# Antibody Fv variants against a bacterial 4Fe-4S ferredoxin

This site asks a binder to cover small hydrophobic patches without stranding the charged side chains and exposed loop backbone that lie between them. It belongs to a bacterial 4Fe-4S ferredoxin, the delta subunit of 2-oxoglutarate ferredoxin oxidoreductase. All structures and binding outcomes described here were predicted, and none was measured.

Target sequence: MKGTAAQATGRIEIDFERCKACELCVPACPKTCIEMGKGINRQGYAAAVFARPGDCTGCAICAEFCPDVCIRVWR

Starting Fv: VH: QVQLVQSGAEVKKPGSSVKVSCKASGYTSIYDYFSWVRQAPGQGLEWMGRILIYRGYTNYAQKFQGRVTITADKSTSTAYMELSSLRSEDTAVYYCARGDYGRHYYRTFDYWGQGTTVTVSS VL: QSVLTQPPSASGTPGQRVTISCSGSSSNTGVGFLNWYQQLPGTAPKLLIYDNNKRPRGVPDRFSGSKSGTSASLAISGLQSEDEADYYCAARDNSLRVTVFGGGIKLTVL

Modelled complex:
Amino acid sequence: MKGTAAQATGRIEIDFERCKACELCVPACPKTCIEMGKGINRQGYAAAVFARPGDCTGCAICAEFCPDVCIRVWR
Amino acid sequence: QVQLVQSGAEVKKPGSSVKVSCKASGYTSIYDYFSWVRQAPGQGLEWMGRILIYRGYTNYAQKFQGRVTITADKSTSTAYMELSSLRSEDTAVYYCARGDYGRHYYRTFDYWGQGTTVTVSS
Amino acid sequence: QSVLTQPPSASGTPGQRVTISCSGSSSNTGVGFLNWYQQLPGTAPKLLIYDNNKRPRGVPDRFSGSKSGTSASLAISGLQSEDEADYYCAARDNSLRVTVFGGGIKLTVL
């Protein structure tokens, strides 16, 4: 019998419109899940993106470092 | 409240390298960014690159990519800018600059070093 | 070539209001957050205005910034002789994640 947690990984959502592209979350992620994106939000920033969702552990370090409170974390 | 003190003036020959230091005192953090901006005689300001001390995360202006290396020593709160393959047009005052952690990061330069004059002549 | 365009010089007399301009382009999305730096002769630059229109502590309220579209302005009211300096606008280029400076404008106070 397989455990149901085999697919359980962390997940984040980055508020595209609130992000001010500070880039702190990029080096903060121990699994390198976050990159700066190419899309420009309404404020004029190239906001961060959740580039590698499969590697996320839900540790919330990125959210702790986000000064604009843009990142929600699920485990 | 933050002071940035840079290394002294340098005279260099074409083709050599220069490494300028910038030591921060006062409030410092591993989440600080150090930026480097130069100004040739009679010319405007030119951004070269930045480093986030945390994990050495760098970004460089395309013009300097391949010639500039920015590093930091978090134990001494010191950033370094090394520019290689020097030419006469690299003669300039080199400034380090820093923003306030938690508010403006790398987007503003709230604190500036005194500048380091680098002269490239044969 | 500077991505941000400033006139090379401006002048005014004491007490006058002077406006200094800075223009970006549609390809320069970093103009969304524009800063101004003042450089007195022989000194390092100093942050004067950040985030288009905000003043750091210690900057007099006679300095004000504004931005509309890709154009920005620094206004100096009650012009004083100590305002004679070079003024640079600066913005982020979002595609390259770099800072760009305008070419600078020399303000002369007569």
């Amino acid at each position: 019998m397989k455990g149901t947690a085999a697919q359980a990984t962390g997940r984040i959502e980055i508020d595209f419109e609130r992000c001010k592209a500070c880039e702190l979350c990029v080096p903060a992620c121990p699994k390198t899940c976050i990159e700066m994106g190419k899309g420009i939000n309404r404020q004029g920033y190239a906001a961060a993106v959740f580039a590698r969702p499969g590697d996320c552990t839900g540790c919330a370090i990125c959210a702790e470092f986000c000064p604009d409170v843009c990142i929600r974390v699920w485990r | 409240q933050v002071q940035l003190v840079q290394s002294g003036a340098e005279v260099k020959k074409p083709g050599s390298s220069v490494k300028v230091s910038c030591k921060a005192s006062g409030y410092t953090s591993i989440y600080d960014y150090f930026s480097w901006v130069r100004q040739a005689p009679g010319q405007g300001l030119e951004w070269m690159g930045r480093i986030l001390i945390y994990r050495g995360y760098t970004n460089y202006a395309q013009k300097f990519q391949g010639r500039v290396t920015i590093t930091a020593d978090k134990s001494t709160s010191t950033a370094y800018m090394e520019l290689s393959s020097l030419r006469s047009e690299d003669t300039a005052v080199y400034y380090c600059a820093r923003g306030d952690y938690g508010r403006h990061y790398y987007r503003t330069f709230d604190y500036w070093g005194q500048g380091t004059t680098v002269t490239v002549s044969s | 070539q500077s991505v941000l365009t400033q006139p090379p010089s401006a002048s005014g007399t004491p007490g006058q209001r002077v406006t200094i301009s800075c223009s970006g382009s549609s390809s320069n999305t970093g103009v969304g957050f524009l800063n101004w730096y003042q450089q007195l002769p022989g000194t390092a630059p100093k942050l004067l205005i950040y985030d288009n229109n905000k003043r750091p502590r210690g900057v007099p309220d006679r300095f004000s910034g504004s931005k509309s579209g890709t154009s920005a302005s620094l206004a100096i009211s009650g012009l004083q002789s100590e305002d004679e300096a070079d003024y640079y606008c600066a913005a982020r280029d979002n595609s390259l994640r770099v800072t760009v400076f305008g070419g600078g404008i020399k303000l002369t106070v007569l």

Heavy- and light-chain residues carry the prefixes H: and L:, and target residues have none. Numbering runs sequentially along each chain and follows no antibody scheme.

In the starting model, CDR-H1 and CDR-H2 covered the helical residues L24, P27, A28 and F65, while CDR-H3 reached the loop backbone at K20 and A21. The light chain lay against I40 and Y45, and H:R50, L:R92 and L:R97 formed salt bridges with E23.

1. H:Y31→R/L:F33→E greatly increased predicted affinity over the start. In CDR-H1, the arginine kept the tyrosine's contact with F65 and added a salt bridge to E64 and a hydrogen bond to its backbone. In CDR-L1, the glutamate traded packing against Q43 and Y45 for a salt bridge to K20 and a hydrogen bond to Y45. Each new charge met an opposite one, a plausible source of the gain, though their shares could not be separated. This mutant became the best design so far.

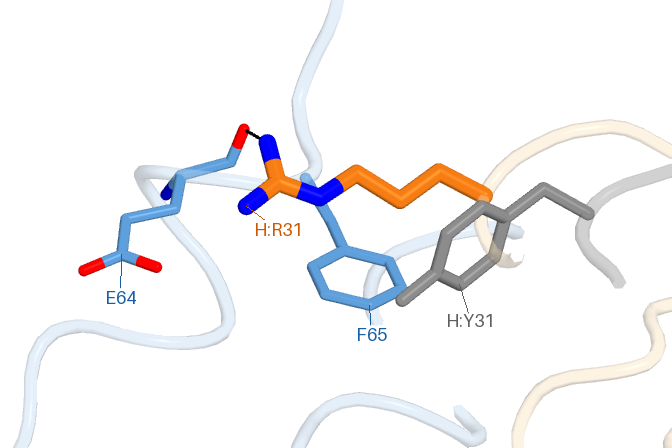
H:Y31→R beside E64 and F65, with the old side chain in gray, the new one in orange and target residues in blue. Only one of the repeated predictions is pictured each time, with dashes for its possible hydrogen bonds; the text goes by what most predictions agree on, which may be fewer bonds.

2. With H:R55→N/L:N94→R, predicted affinity was lower than for the best design so far. H:R55 had rested on P27 and bonded to the C29 backbone, whereas asparagine offered only a bond to the P27 backbone. In CDR-L3, the new arginine lay against I40 and A46 but lacked the hydrogen bonds of L:N94 to the G44 and A46 backbone. A short amide probably suited that loop better, although reduced packing on P27 may also have mattered. Neither mutation was kept.

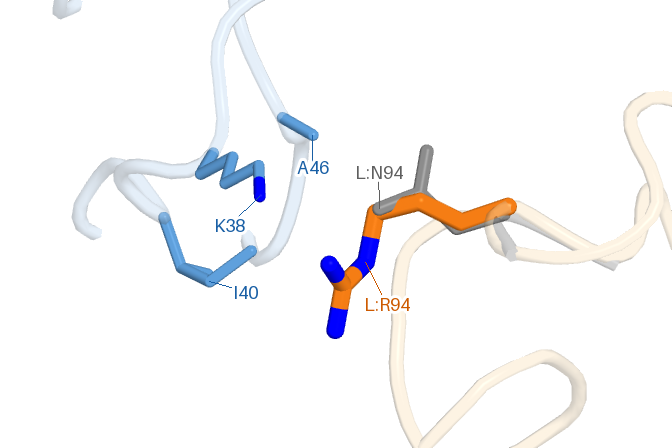
L:N94→R near K38, I40 and A46, with the old binder superposed on the new pose.

3. H:R31→I/L:R97→F was strongly disfavored by the calculation and was dropped. The arginines had formed salt bridges with E64 and E23, respectively, which hydrophobic side chains cannot do. The mutant could not be placed reliably on the target, so lost charge pairing was only an inference from the old contacts.

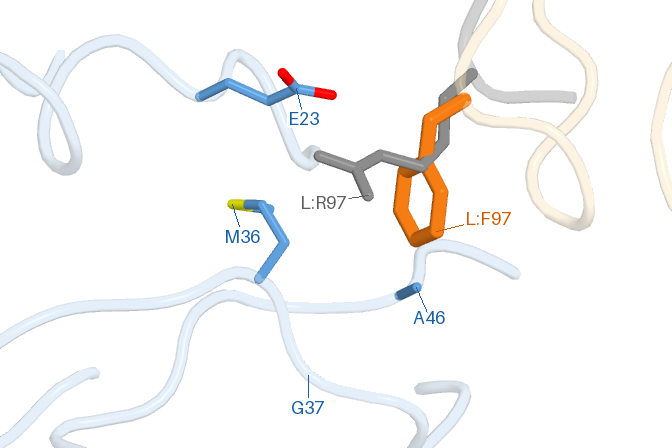
L:R97→F with E23, M36, G37 and A46.

4. For H:Y54→F/L:N94→F, predicted affinity decreased sharply, and the best design so far stood. No dependable binding geometry emerged. H:Y54 had covered P27, A28 and F65, as a phenylalanine ring in principle still could. The light-chain change was chemically harsher, putting a bulky ring where an amide had bonded to the G44 and A46 backbone. That made it the likelier cause, though it was not tested alone.

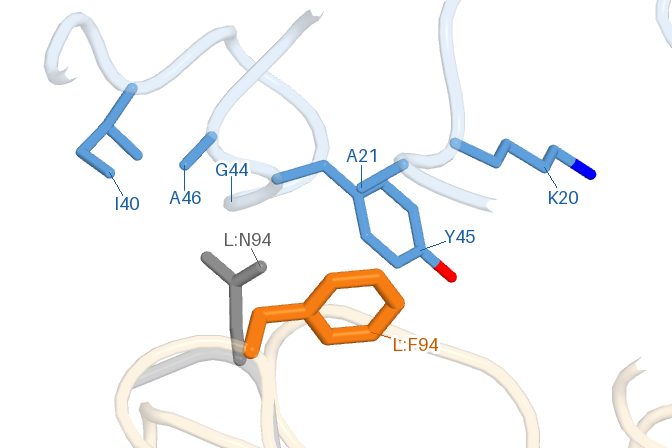
L:N94→F near I40, G44, Y45 and A46, with the mutant superposed on the earlier design's pose.

5. H:R31→F/L:R97→Y gave much lower predicted affinity and was set aside. Aromatic rings now replaced the arginines that had paired with E64 and E23, and the modelled complex was too uncertain to read. Since the starting design had accommodated an aromatic residue at H:31, suspicion fell mainly on the loss of the L:R97 salt bridge, a feature shared with mutant 3.

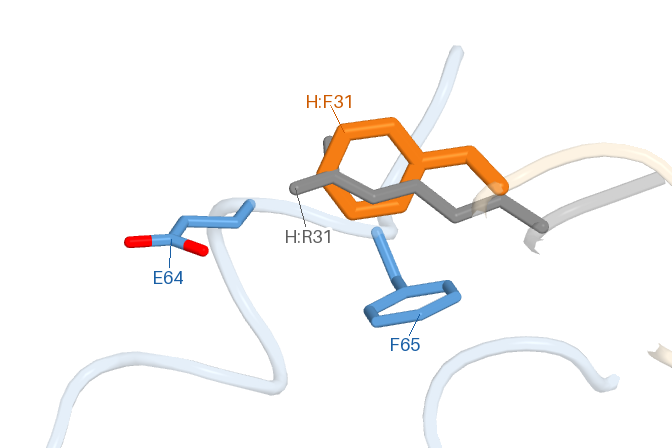
H:R31→F next to E64 and F65.

6. L:G32→F/L:R92→N was heavily disfavored by the calculation and was not kept. The phenylalanine packed against Y45, which the glycine had only grazed, but the asparagine held no stable target contact where L:R92 had paired with E23. The Fv also shifted, and the salt bridge from L:E33 to K20 disappeared, along with the packing of H:Y106 on P67 and of L:N94 on Y45. Either the added bulk or the missing charge could have moved it.

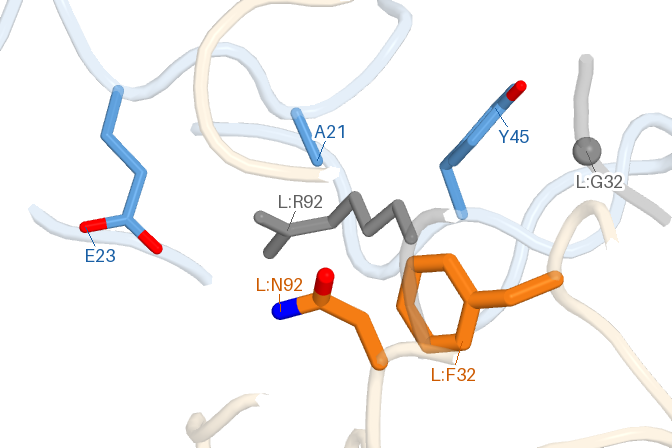
L:G32→F/L:R92→N with A21, E23 and Y45.

7. H:Y33→V/H:R107→H decreased predicted affinity, leaving the best design so far unchanged. H:Y33 had bonded to the C22 backbone and leaned on L24, which the shorter valine scarcely reached. In CDR-H3, H:R107 had packed against K20 and bonded to its backbone, while the histidine found no lasting partner. H:Y106 also lost its hold on P67 and D68. The damage thus spread beyond the mutated residues and could not be assigned to either one.

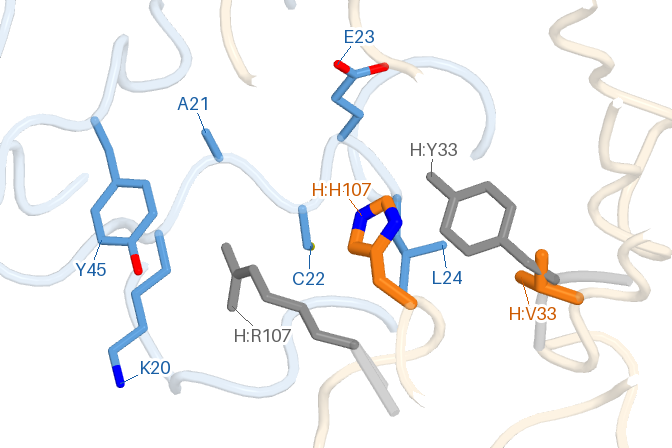
H:Y33→V/H:R107→H alongside the K20 to L24 stretch and Y45.

8. With H:L52→I/L:E33→M, predicted affinity was higher, and both mutations were carried forward. The branched isoleucine moved this CDR-H2 contact from L24 and P27 to E23 and L24. Methionine gave up the salt bridge to K20 but packed against Y45, with which it also made a backbone hydrogen bond. Elsewhere, H:I30 gained contact with F65 and H:R31 with L24, while H:Y33 let go of C22 and L24, and H:R107 came close to the like charge of K20. Better packing may have outweighed those costs. The salt bridge from L:33 was evidently dispensable.

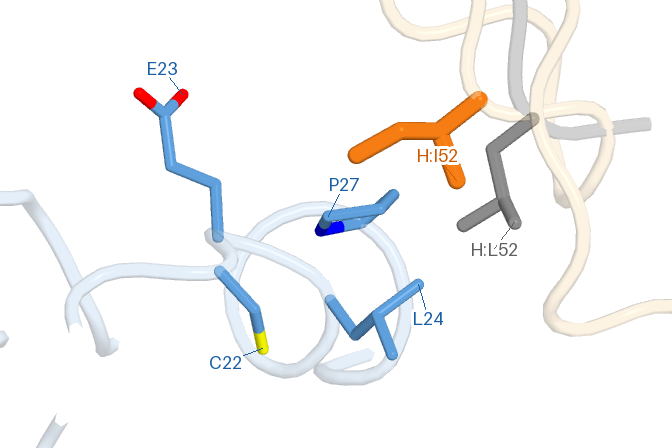
H:L52→I among C22, E23, L24 and P27.

9. H:R31→H/H:R107→H increased predicted affinity and became the best design so far. H:H31 retained F65 but gave up the arginine's contacts with L24 and the E64 backbone. H:R107 had paired with D68 while sitting near the positive K20, whereas histidine bonded to the K20 and A21 backbone and lay against Y45. H:Y101 and H:H104 also settled onto P67, and H:H104 gained a backbone hydrogen bond with K20. A smaller, largely neutral ring may have eased repulsion and let CDR-H3 fit more closely. The same H:107 mutation had been part of disfavored mutant 7, however, so any benefit either depended on its surroundings or had been masked there by H:Y33→V.

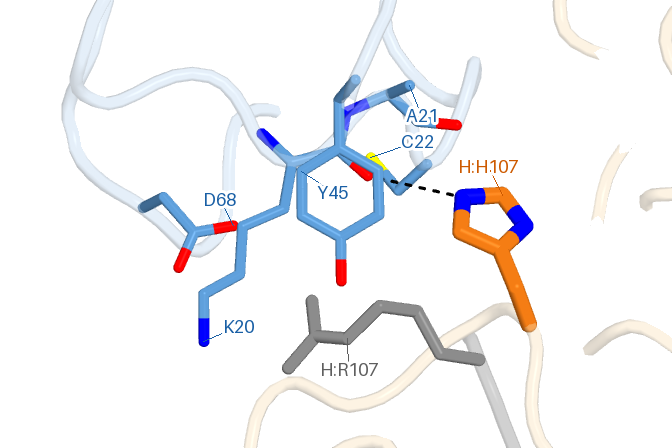
H:R107→H with K20, A21, C22, Y45 and D68.

10. H:Y106→V/H:H107→Q was disfavored by the calculation and discarded. H:Y106 had spanned K20, C22, P67 and D68 and hydrogen-bonded to D68, but valine reached only C22. Glutamine preserved the bonds to the K20 and A21 backbone, though not the packing on Y45. H:H104 also lost contacts with K20, P67 and D68. Backbone bonding at H:107 was apparently not enough once the rings were gone.

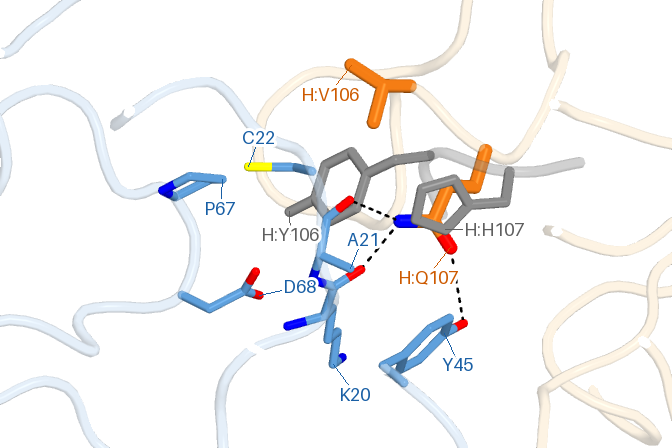
H:Y106→V/H:H107→Q amid K20, A21, C22, Y45, P67 and D68.

11. After H:Y105→F/L:G32→E, predicted affinity was far lower, and neither change was retained. The original residues had only brushed K20 and G44, respectively, and the mutant had no trustworthy placement, so the contacts did not explain the result. Both this mutant and mutant 6 replaced L:G32, raising the possibility that CDR-L1 needed glycine's small size or flexibility.

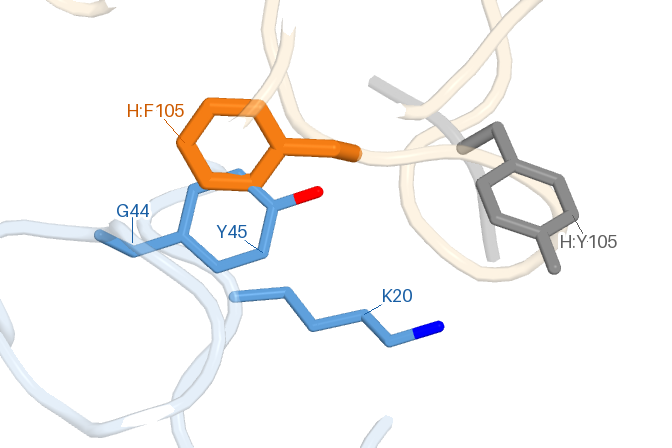
H:Y105→F near K20, G44 and Y45, with the mutant overlaid on the earlier design's pose.

12. H:H104→L/H:H107→T caused a large decrease in predicted affinity and was dropped. H:H104 had packed against P67 and D68 and hydrogen-bonded to D68 and K20, while H:H107 had engaged Y45 and the K20 and A21 backbone. No clear binding mode remained. Leucine cannot hydrogen-bond through its side chain and threonine has little reach, so the pair probably could not reproduce the histidines' mixed polar and packing roles.

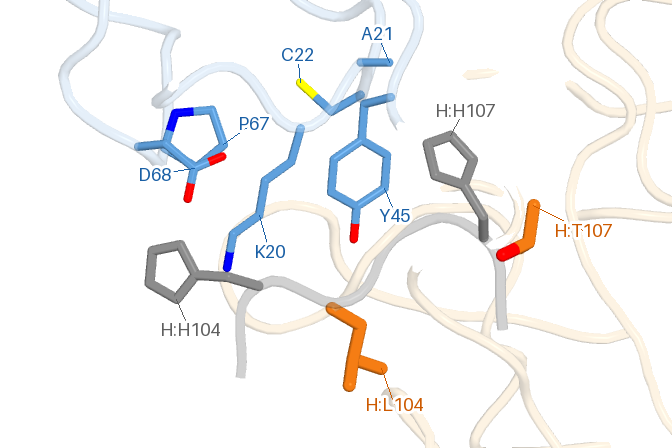
H:H104→L/H:H107→T with K20, A21, Y45, P67 and D68.

13. H:Y106→F/L:R92→Y was strongly disfavored by the calculation, so the best design so far stayed in place. The mutations removed the hydroxyl available to D68 and the positive charge paired with E23, and the prediction settled on no reliable complex. Either loss could have mattered, although the result echoed mutant 6, which also lacked L:R92.

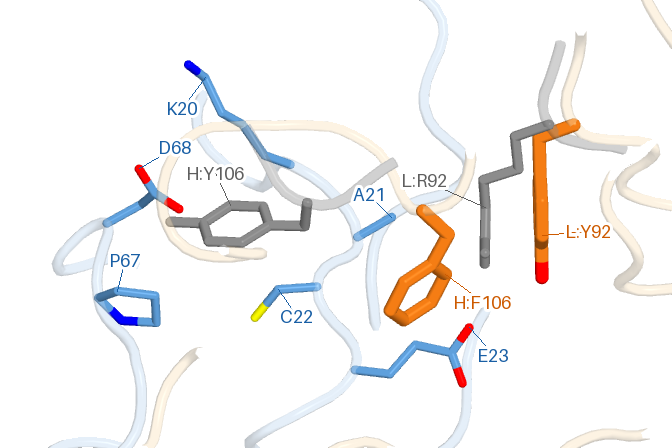
H:Y106→F/L:R92→Y near C22, E23, P67 and D68, with the mutant placed on the earlier design's pose.

14. For H:R55→Y/H:Y106→A, predicted affinity was much lower, and the pair was not kept. The new tyrosine spread over P27, A28 and F65 but lacked the arginine's bond to the P27 backbone. Its neighbor H:Y54 lost P27 and A28, suggesting that the rings competed for one surface, and H:I52 lost E23. Meanwhile, alanine at H:106 made only a glancing contact with C22, forfeiting the tyrosine's broad coverage. Both sites plausibly contributed.

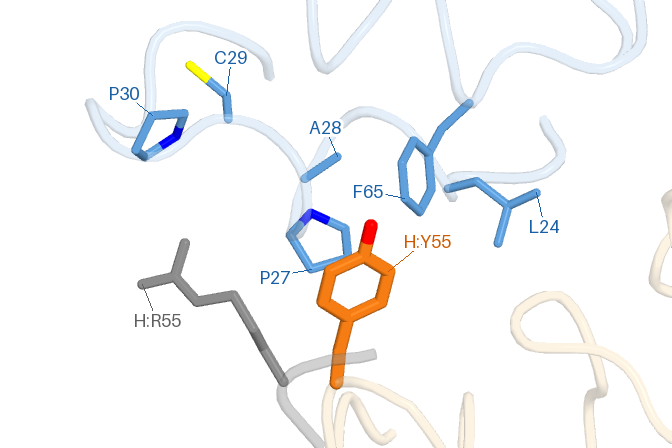
H:R55→Y with L24, P27, A28, C29, P30 and F65.

15. H:I52→K/H:H104→M decreased predicted affinity steeply and was set aside. The mutant's position on the target was too uncertain to assign new contacts. Despite the nearby E23, lysine may have been costly where isoleucine had packed against that residue and the hydrophobic L24. Methionine, like the earlier leucine at H:104, had no side-chain donor to offer D68.

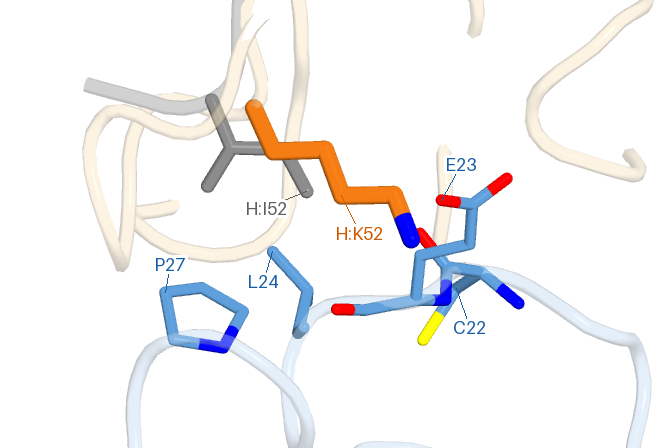
H:I52→K beside C22, E23, L24 and P27, with the mutant superposed on the earlier design's pose.

16. With H:Y57→V/L:D51→E, predicted affinity was far lower, and neither mutation was adopted. H:Y57 had hydrogen-bonded to E23 and covered V26 and P27, of which valine kept only P27. In CDR-L2, the aspartate had hardly met Y45, while the longer glutamate reached K20 and formed a salt bridge. That new ion pair apparently could not make up for the lost tyrosine contacts.

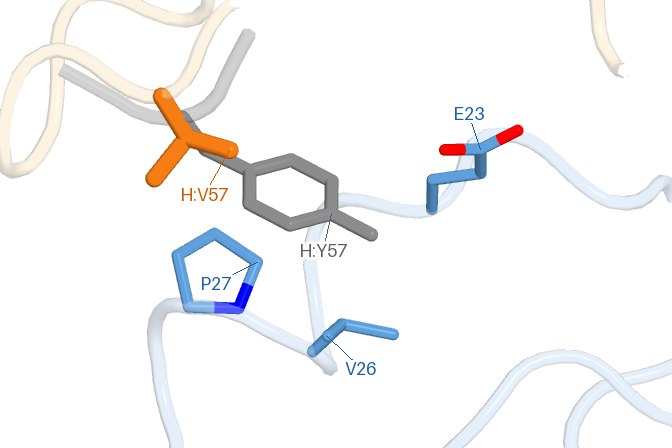
H:Y57→V with E23, V26 and P27.

The best design overall was mutant 9, which differed from the start by H:Y31→H/H:L52→I/H:R107→H/L:F33→M. Its predicted affinity was much higher than that of the start, and its interface was modelled with confidence.

Final Fv: VH: QVQLVQSGAEVKKPGSSVKVSCKASGYTSIHDYFSWVRQAPGQGLEWMGRIIIYRGYTNYAQKFQGRVTITADKSTSTAYMELSSLRSEDTAVYYCARGDYGRHYYHTFDYWGQGTTVTVSS VL: QSVLTQPPSASGTPGQRVTISCSGSSSNTGVGMLNWYQQLPGTAPKLLIYDNNKRPRGVPDRFSGSKSGTSASLAISGLQSEDEADYYCAARDNSLRVTVFGGGIKLTVL

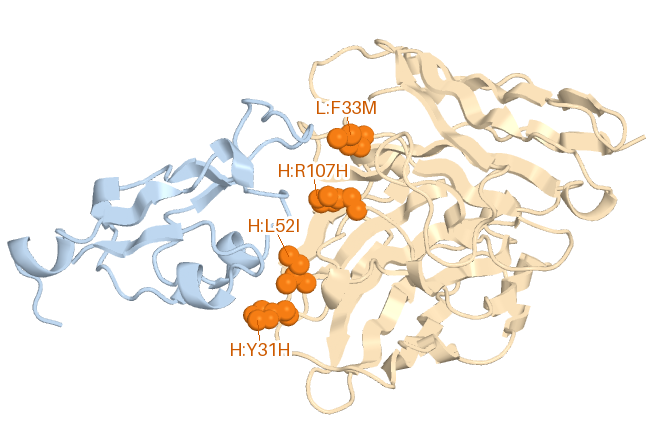
The whole final complex, with the target in pale blue, the binder in pale orange and the side chains that differ from the start as orange spheres.

Because every mutant carried paired changes, the preferences of single positions remained inferences. Around E23, the predictions favored arginines at L:92 and L:97 together with a hydrogen-bonding tyrosine at H:57. Across K20 to C22, P67 and D68, they favored rings that could both pack and hydrogen-bond, namely H:H104, H:Y106 and, in the final setting, H:H107. The helical patch of L24, P27, A28 and F65 was best served by an aliphatic residue at H:52 and tyrosine at H:54, with H:R55 reaching the P27 backbone. The loop from G44 to A46 suited the short amide of L:N94.

H:31 and L:33 were more permissive: favored designs carried arginine or histidine at the former and glutamate or methionine at the latter, and the best needed a salt bridge at neither. The predictions argued against removing the light-chain arginines from E23, shrinking the contacting tyrosines, replacing the CDR-H3 histidines, adding bulk at L:32 or L:94, and placing lysine at H:52.